Engineer: The target is 2-amino-4-hydroxy-6-hydroxymethyldihydropteridine pyrophosphokinase from Bacteroidota.

Target sequence: MNRTILLLGGNLGDRIANLQKAVELIQEKVGQVLSCSKFYETAPWGNPDQPDFINQALVVDTPLRPVQLMLALLEIEKSIGRIRHEKWGSRLIDIDIIFYNDAIIEVHSLQIPHPRMQKRRFVLVPIAEIAPSWVHPELKQDIGNLLASCEDSLEVRPMSSTAQS

Starting minibinder: SREARERRELIDDITLMINFIEEALGLGDMTKKGVRKLKIFKKQLQVLRAKARAGGSVPVILKAVLDVFNELVEVAEEAMQ

Predicted starting complex, target first:
Amino acid sequence: MNRTILLLGGNLGDRIANLQKAVELIQEKVGQVLSCSKFYETAPWGNPDQPDFINQALVVDTPLRPVQLMLALLEIEKSIGRIRHEKWGSRLIDIDIIFYNDAIIEVHSLQIPHPRMQKRRFVLVPIAEIAPSWVHPELKQDIGNLLASCEDSLEVRPMSSTAQS
Amino acid sequence: SREARERRELIDDITLMINFIEEALGLGDMTKKGVRKLKIFKKQLQVLRAKARAGGSVPVILKAVLDVFNELVEVAEEAMQ
Repeated sequence: MNRTILLLGGNLGDRIANLQKAVELIQEKVGQVLSCSKFYETAPWGNPDQPDFINQALVVDTPLRPVQLMLALLEIEKSIGRIRHEKWGSRLIDIDIIFYNDAIIEVHSLQIPHPRMQKRRFVLVPIAEIAPSWVHPELKQDIGNLLASCEDSLEVRPMSSTAQS
Repeated sequence: SREARERRELIDDITLMINFIEEALGLGDMTKKGVRKLKIFKKQLQVLRAKARAGGSVPVILKAVLDVFNELVEVAEEAMQ
């Protein structure tokens, strides 16, 4: 059994419903979801003209190896798009692998830990909520320390979970 | 042994990539160019799996498998647009 941290994100359609569906499919096809962060809202990275993103981090136990995991997540992303509408099919949700155990994998289509995550508050904030003590295997610092030293000034705000469900 | 485990894991990964390709081909919603590429990738993976099963060098076969994996992900993403 392997432990992975995933980051879900989306800025199109019913963003919360899309992320909730992704969690359901991850539980069905990937493994047991041990923790979910709150939803966090941010301005789009690098392009201010796009709608605001929401992100959510997950801690997941999975029997899948990294290649298997990547392929399963890709199918989930496309399934969510296909269920919604064919012309909207490919980009309603992104699911990124942030960590997989203490592995360091540098394949073009499969980079773990996710590159430059330590420079992005929208990645660090939700992970720090649910796994602050997780150690980055290359940088040798935990997520709490990475967030504290992060120079990204982008505001990452939690969405209230009870009133805004 | 460590090498035997790595060989088994490599063969399992190749098999899952072949299964992924077969499922994508079965959906029937791809361009003819995409179908042609996936069939090529499947043949390449079948050869690599046979080499792995026959005791070929795990690091050499793994590098070739990862090259196909990169192309497979690109084709799969293009096919869904």

Analyst: All structures and binding outcomes here are a model's predictions, not measurements.

Engineer: How does the first round go, with Leu66Val in the binder's helix 3?

Analyst: It ranks worse, so leucine stays. Both side chains rest against target Val107. Valine is shorter and less suited to a helix, either of which could explain the loss.

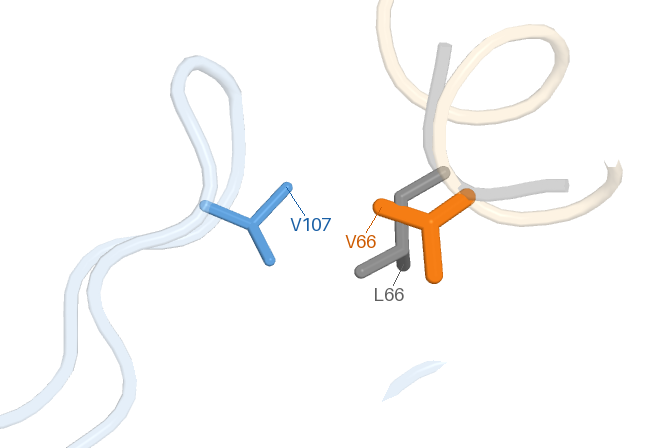
Leu66Val beside target Val107, with the old side chain gray, the new one orange and the target blue. Here and below, any dashes link polar atoms that lie close in one sampled model; the discussion ignores those that don't recur across predictions.

Engineer: What about Asp13Ala in helix 1?

Analyst: That is a far poorer predicted binder, and Asp13 remains. The aspartate forms a salt bridge with target Arg65, whereas the alanine variant cannot be placed reliably. That charge pair probably helps anchor the helix.

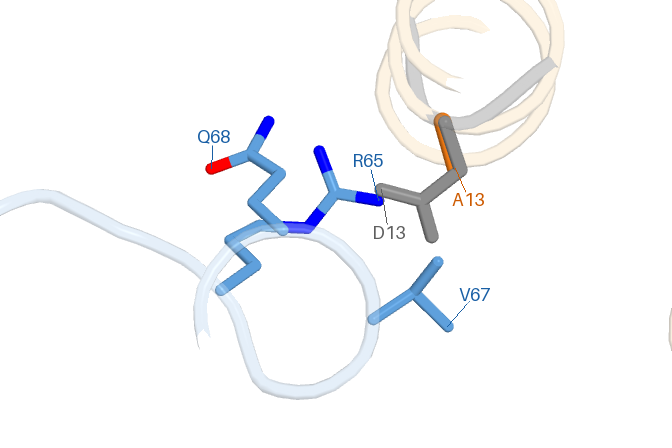
Asp13Ala laid onto the parent's pose, with target Arg65, Val67 and Gln68.

Engineer: And Ala79Glu in helix 3?

Analyst: It ranks better and becomes the parent sequence, the basis for further swaps. Neither residue keeps a lasting contact with the target, so the contacts don't explain the gain.

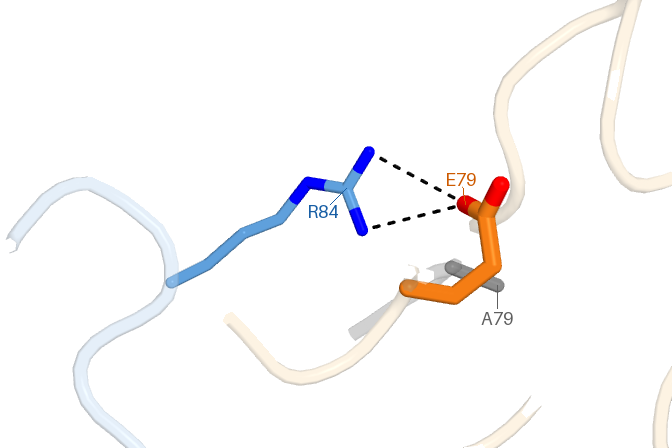
Ala79Glu, shown with target Arg84.

Engineer: What happens with Glu79Gln at the same position?

Analyst: Binding is less likely, by the model, so Glu79 is kept. Glutamine has no consistent target partner either. It is similar in size but neutral, which suggests that the negative charge matters here.

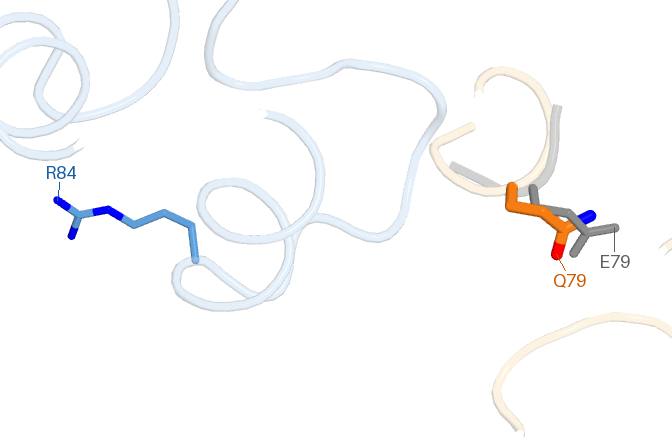
Glu79Gln, shown with target Arg84.

Engineer: How does Leu16Arg fare in helix 1?

Analyst: It ranks far worse and is dropped. Leucine lies against target Gln68, but with arginine the model finds no convincing arrangement. A positive charge may be unwelcome so near target Arg65.

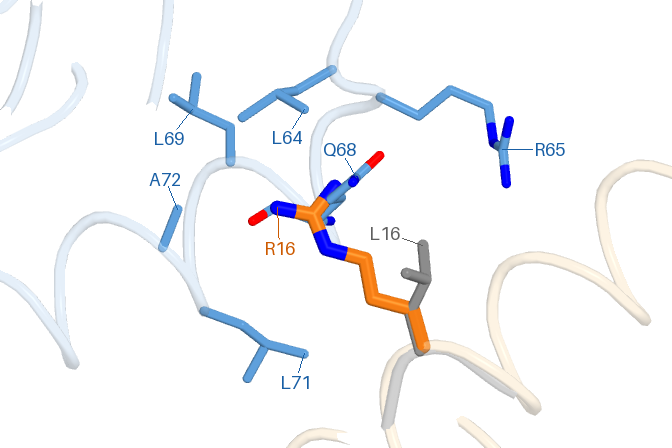
Leu16Arg laid onto the parent's pose, with target residues including Arg65, Gln68 and Leu71.

Engineer: What does Glu77Arg do in helix 3?

Analyst: It gives a better predicted binder and joins the parent sequence. Just before the swap, binder Glu77 only grazes target Leu74. The arginine sits near target Arg91, a like charge, and binder Asp29 loses a salt bridge to target Lys78. Both changes look unfavorable, leaving the improvement unexplained.

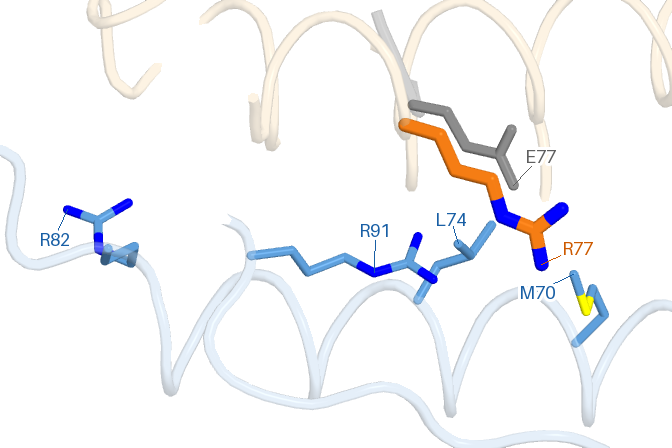
Glu77Arg with target Met70, Leu74, Arg82 and Arg91.

Engineer: And Ala24Ile in helix 1?

Analyst: The variant ranks worse, so alanine stays. Ala24 brushes target Lys78, while isoleucine finds no stable contact, although binder Leu27 now leans on that lysine. These contacts offer no clear reason for the decline.

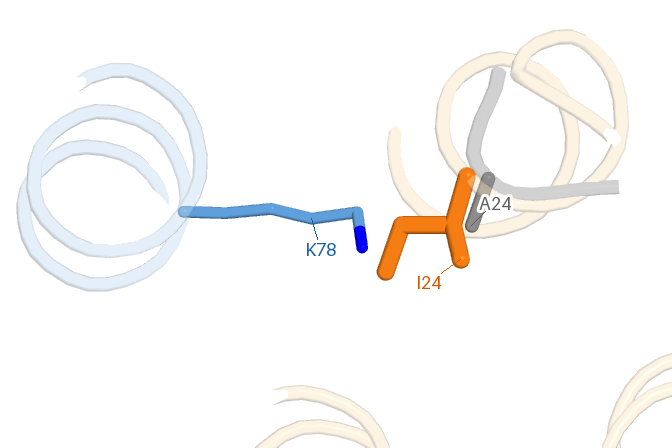
Ala24Ile, shown with target Lys78.

Engineer: Where does Met80Val, at the end of helix 3, come out?

Analyst: It is a poorer predicted binder and isn't kept. Methionine reaches the target's Glu77, Lys78 and Arg91, while valine touches only Lys78. Binder Asp29 regains its bridge to that lysine, but valine plausibly gives up reach without offering any polar interaction of its own.

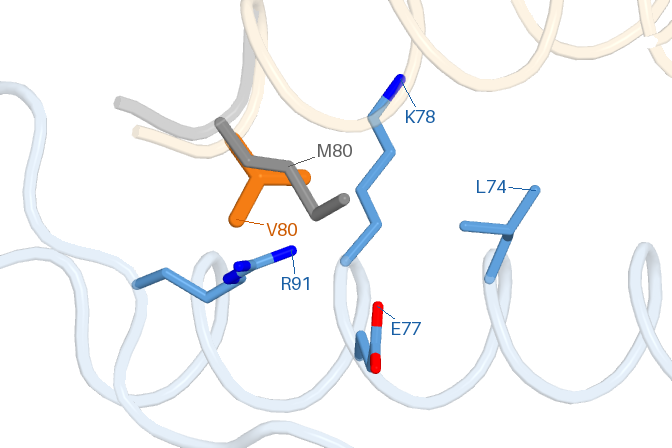
Met80Val with target Leu74, Glu77, Lys78 and Arg91.

Engineer: What about Asn70His in helix 3?

Analyst: By the model, it is far less likely to bind, so Asn70 stays. Asparagine rests against target His108 and hydrogen-bonds with target Ser109, engaging both its backbone and side chain. Histidine touches both residues but keeps only the hydrogen bond to the serine's backbone. The ring seems a poor match for that network, and a new salt bridge from binder Arg77 to target Glu77 doesn't compensate.

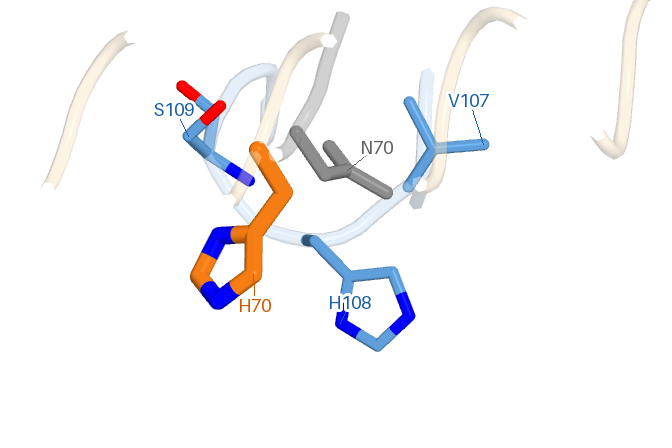
Asn70His with target Val107, His108 and Ser109.

Engineer: How does the round with Glu23Arg in helix 1 go?

Analyst: It ranks better and becomes the parent sequence. Glu23 sits close to target Glu75, acid against acid. Arginine turns that likely repulsion into a salt bridge, which probably explains the gain. Elsewhere, binder Asp29 recovers its bridge to target Lys78, and binder Asp13 loses contact with target Val67.

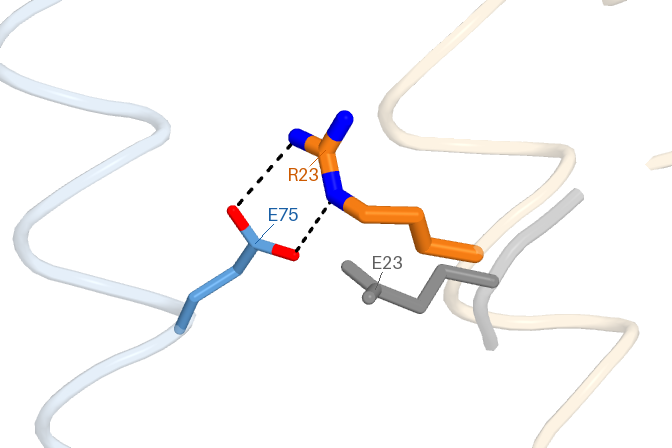
Glu23Arg beside target Glu75.

Engineer: And Glu9Asp, earlier in that helix?

Analyst: The ranking is essentially unchanged, so Glu9 remains. Glutamate lies against target Arg65. Aspartate keeps that contact and adds a salt bridge and a backbone hydrogen bond, while binder Arg77 leaves target Leu74. The extra bonds bring no net predicted benefit, perhaps because other binder acids already pair with Arg65.

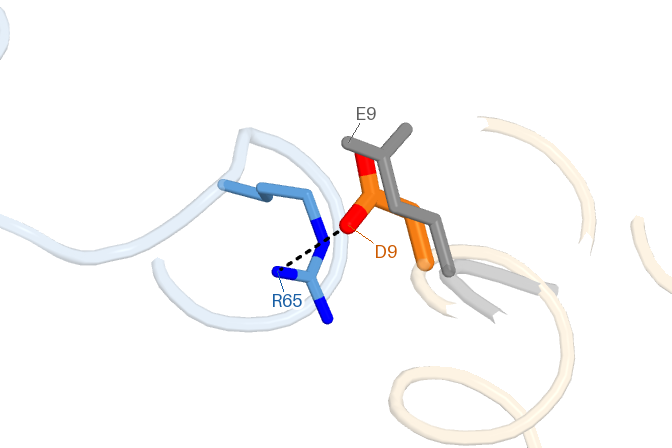
Glu9Asp beside target Arg65.

Engineer: What comes of Phe20Asp in helix 1?

Analyst: A far poorer predicted binder, which is set aside. The phenylalanine ring covers target Leu71, Leu74 and Glu75, and with aspartate no dependable binding pose emerges. The swap presumably removes hydrophobic packing while putting a negative charge beside Glu75.

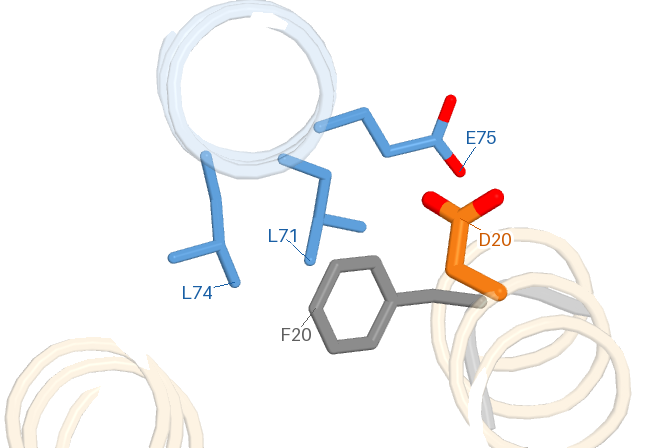
Phe20Asp laid onto the parent's pose, with target Leu71, Leu74 and Glu75.

Engineer: How about Asp12Gln, also in helix 1?

Analyst: It ranks about level, and the parent sequence stands. Aspartate's salt bridge with target Arg65 gives way to a hydrogen bond and packing against the same residue, and binder Val73 gains contact with target Met70. A neutral polar partner appears sufficient here.

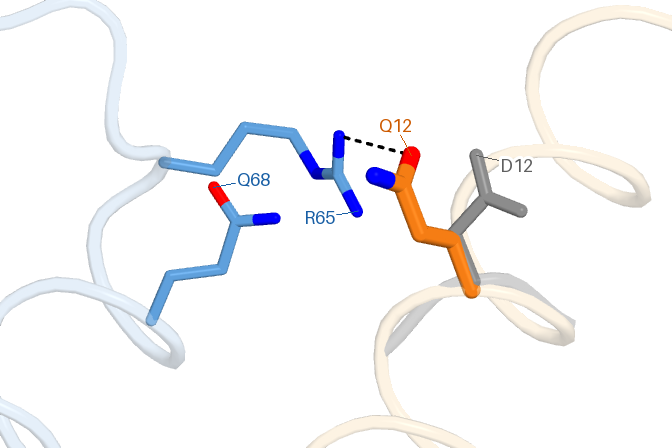
Asp12Gln with target Arg65 and Gln68.

Engineer: What does Asn70Tyr do in helix 3?

Analyst: It ranks far worse, so asparagine is retained. Tyrosine spreads over target Val107, His108 and Ser109, but of the hydrogen bonds to Ser109, only that from the binder's backbone survives. Binder Asp13 gains contact with target Val67 and binder Arg77 pairs with target Glu77, while binder Asp29 loses its bridge to target Lys78. As with histidine, more packing apparently cannot replace the small amide's hydrogen bonding.

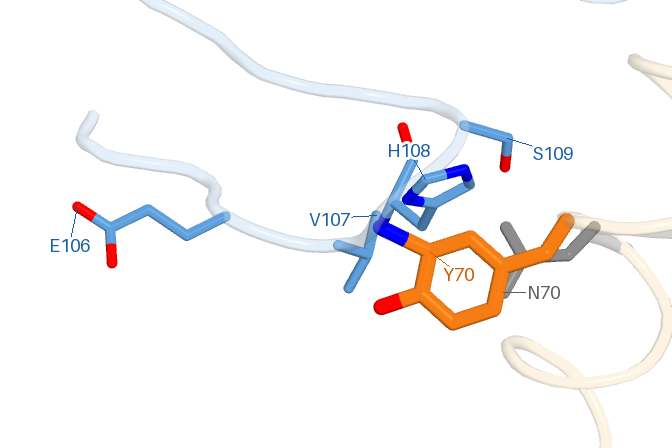
Asn70Tyr with target Glu106, Val107, His108 and Ser109.

Engineer: And Met80Asp at the end of that helix?

Analyst: It is about as likely to bind, by the model, and Met80 stays. Methionine's packing against target Glu77 and Lys78 is exchanged for a salt bridge to Lys78 and a backbone-to-backbone hydrogen bond with target Ser90. These polar contacts, which valine lacks, may offset the lost packing.

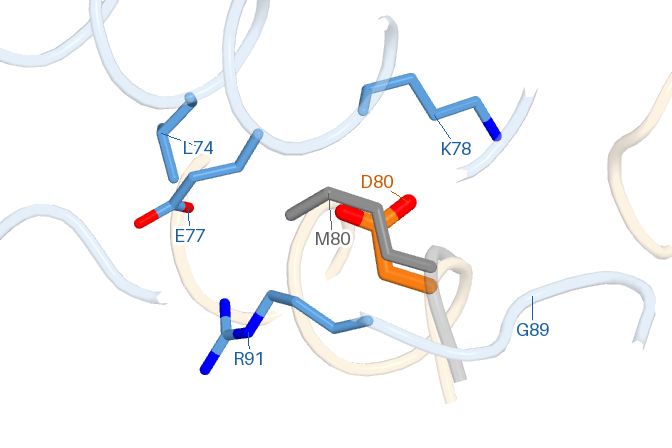
Met80Asp with target Leu74, Glu77, Lys78, Gly89 and Arg91.

Engineer: How does Leu16Tyr fare in helix 1?

Analyst: It is a better predicted binder and is carried forward. Leucine touches target Gln68, while tyrosine also reaches target Leu71. Binder Glu9 gains a salt bridge to target Arg65, binder Asp13 packs against that arginine, and binder Leu72 meets target Leu71, though binder Arg77 loses touch with target Leu74. Given the result for Leu16Arg, this site seems to welcome an uncharged ring but not a long, positive side chain.

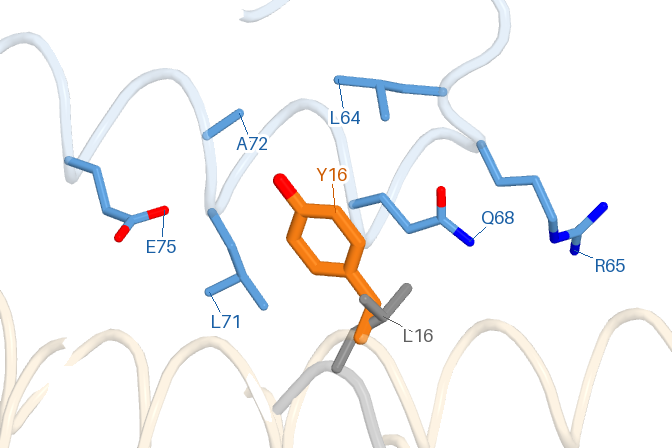
Leu16Tyr with target residues including Arg65, Gln68 and Leu71.

Engineer: Which design is best overall?

Analyst: The one combining Leu16Tyr, Glu23Arg, Glu77Arg and Ala79Glu. It ranks far better than the start, and its interface is predicted with confidence.

Its sequence: SREARERRELIDDITYMINFIERALGLGDMTKKGVRKLKIFKKQLQVLRAKARAGGSVPVILKAVLDVFNELVEVAREEMQ

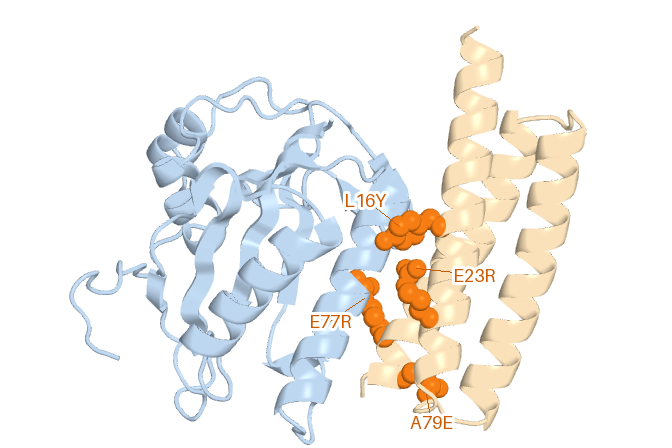
The final complex, with the target pale blue, the binder pale orange and side chains that differ from the start as orange spheres.

Engineer: So what does this target want from a binder?

Analyst: The predictions favor a hydrophobic center on target Leu71, with aromatic side chains at binder positions 16 and 20. Binder Met17, Phe69 and Leu72 share that patch, though no swap tests them. Against target Val107 and Ser109, the preference is for leucine at binder position 66 and a hydrogen-bonding asparagine at 70.

Around that center, the model favors complementary charges: binder Asp13 for target Arg65, and binder Arg23 for target Glu75. It also prefers Arg77 and Glu79 on the binder, for reasons the contacts don't reveal. Aspartate is tolerated at binder positions 9 and 80, as is glutamine at 12.

The largest predicted penalties come from removing the binder's acid at 13, or placing arginine at 16, aspartate at 20 or a ring at 70. Valine at 66 or 80 and isoleucine at 24 cost less, but are also disfavored.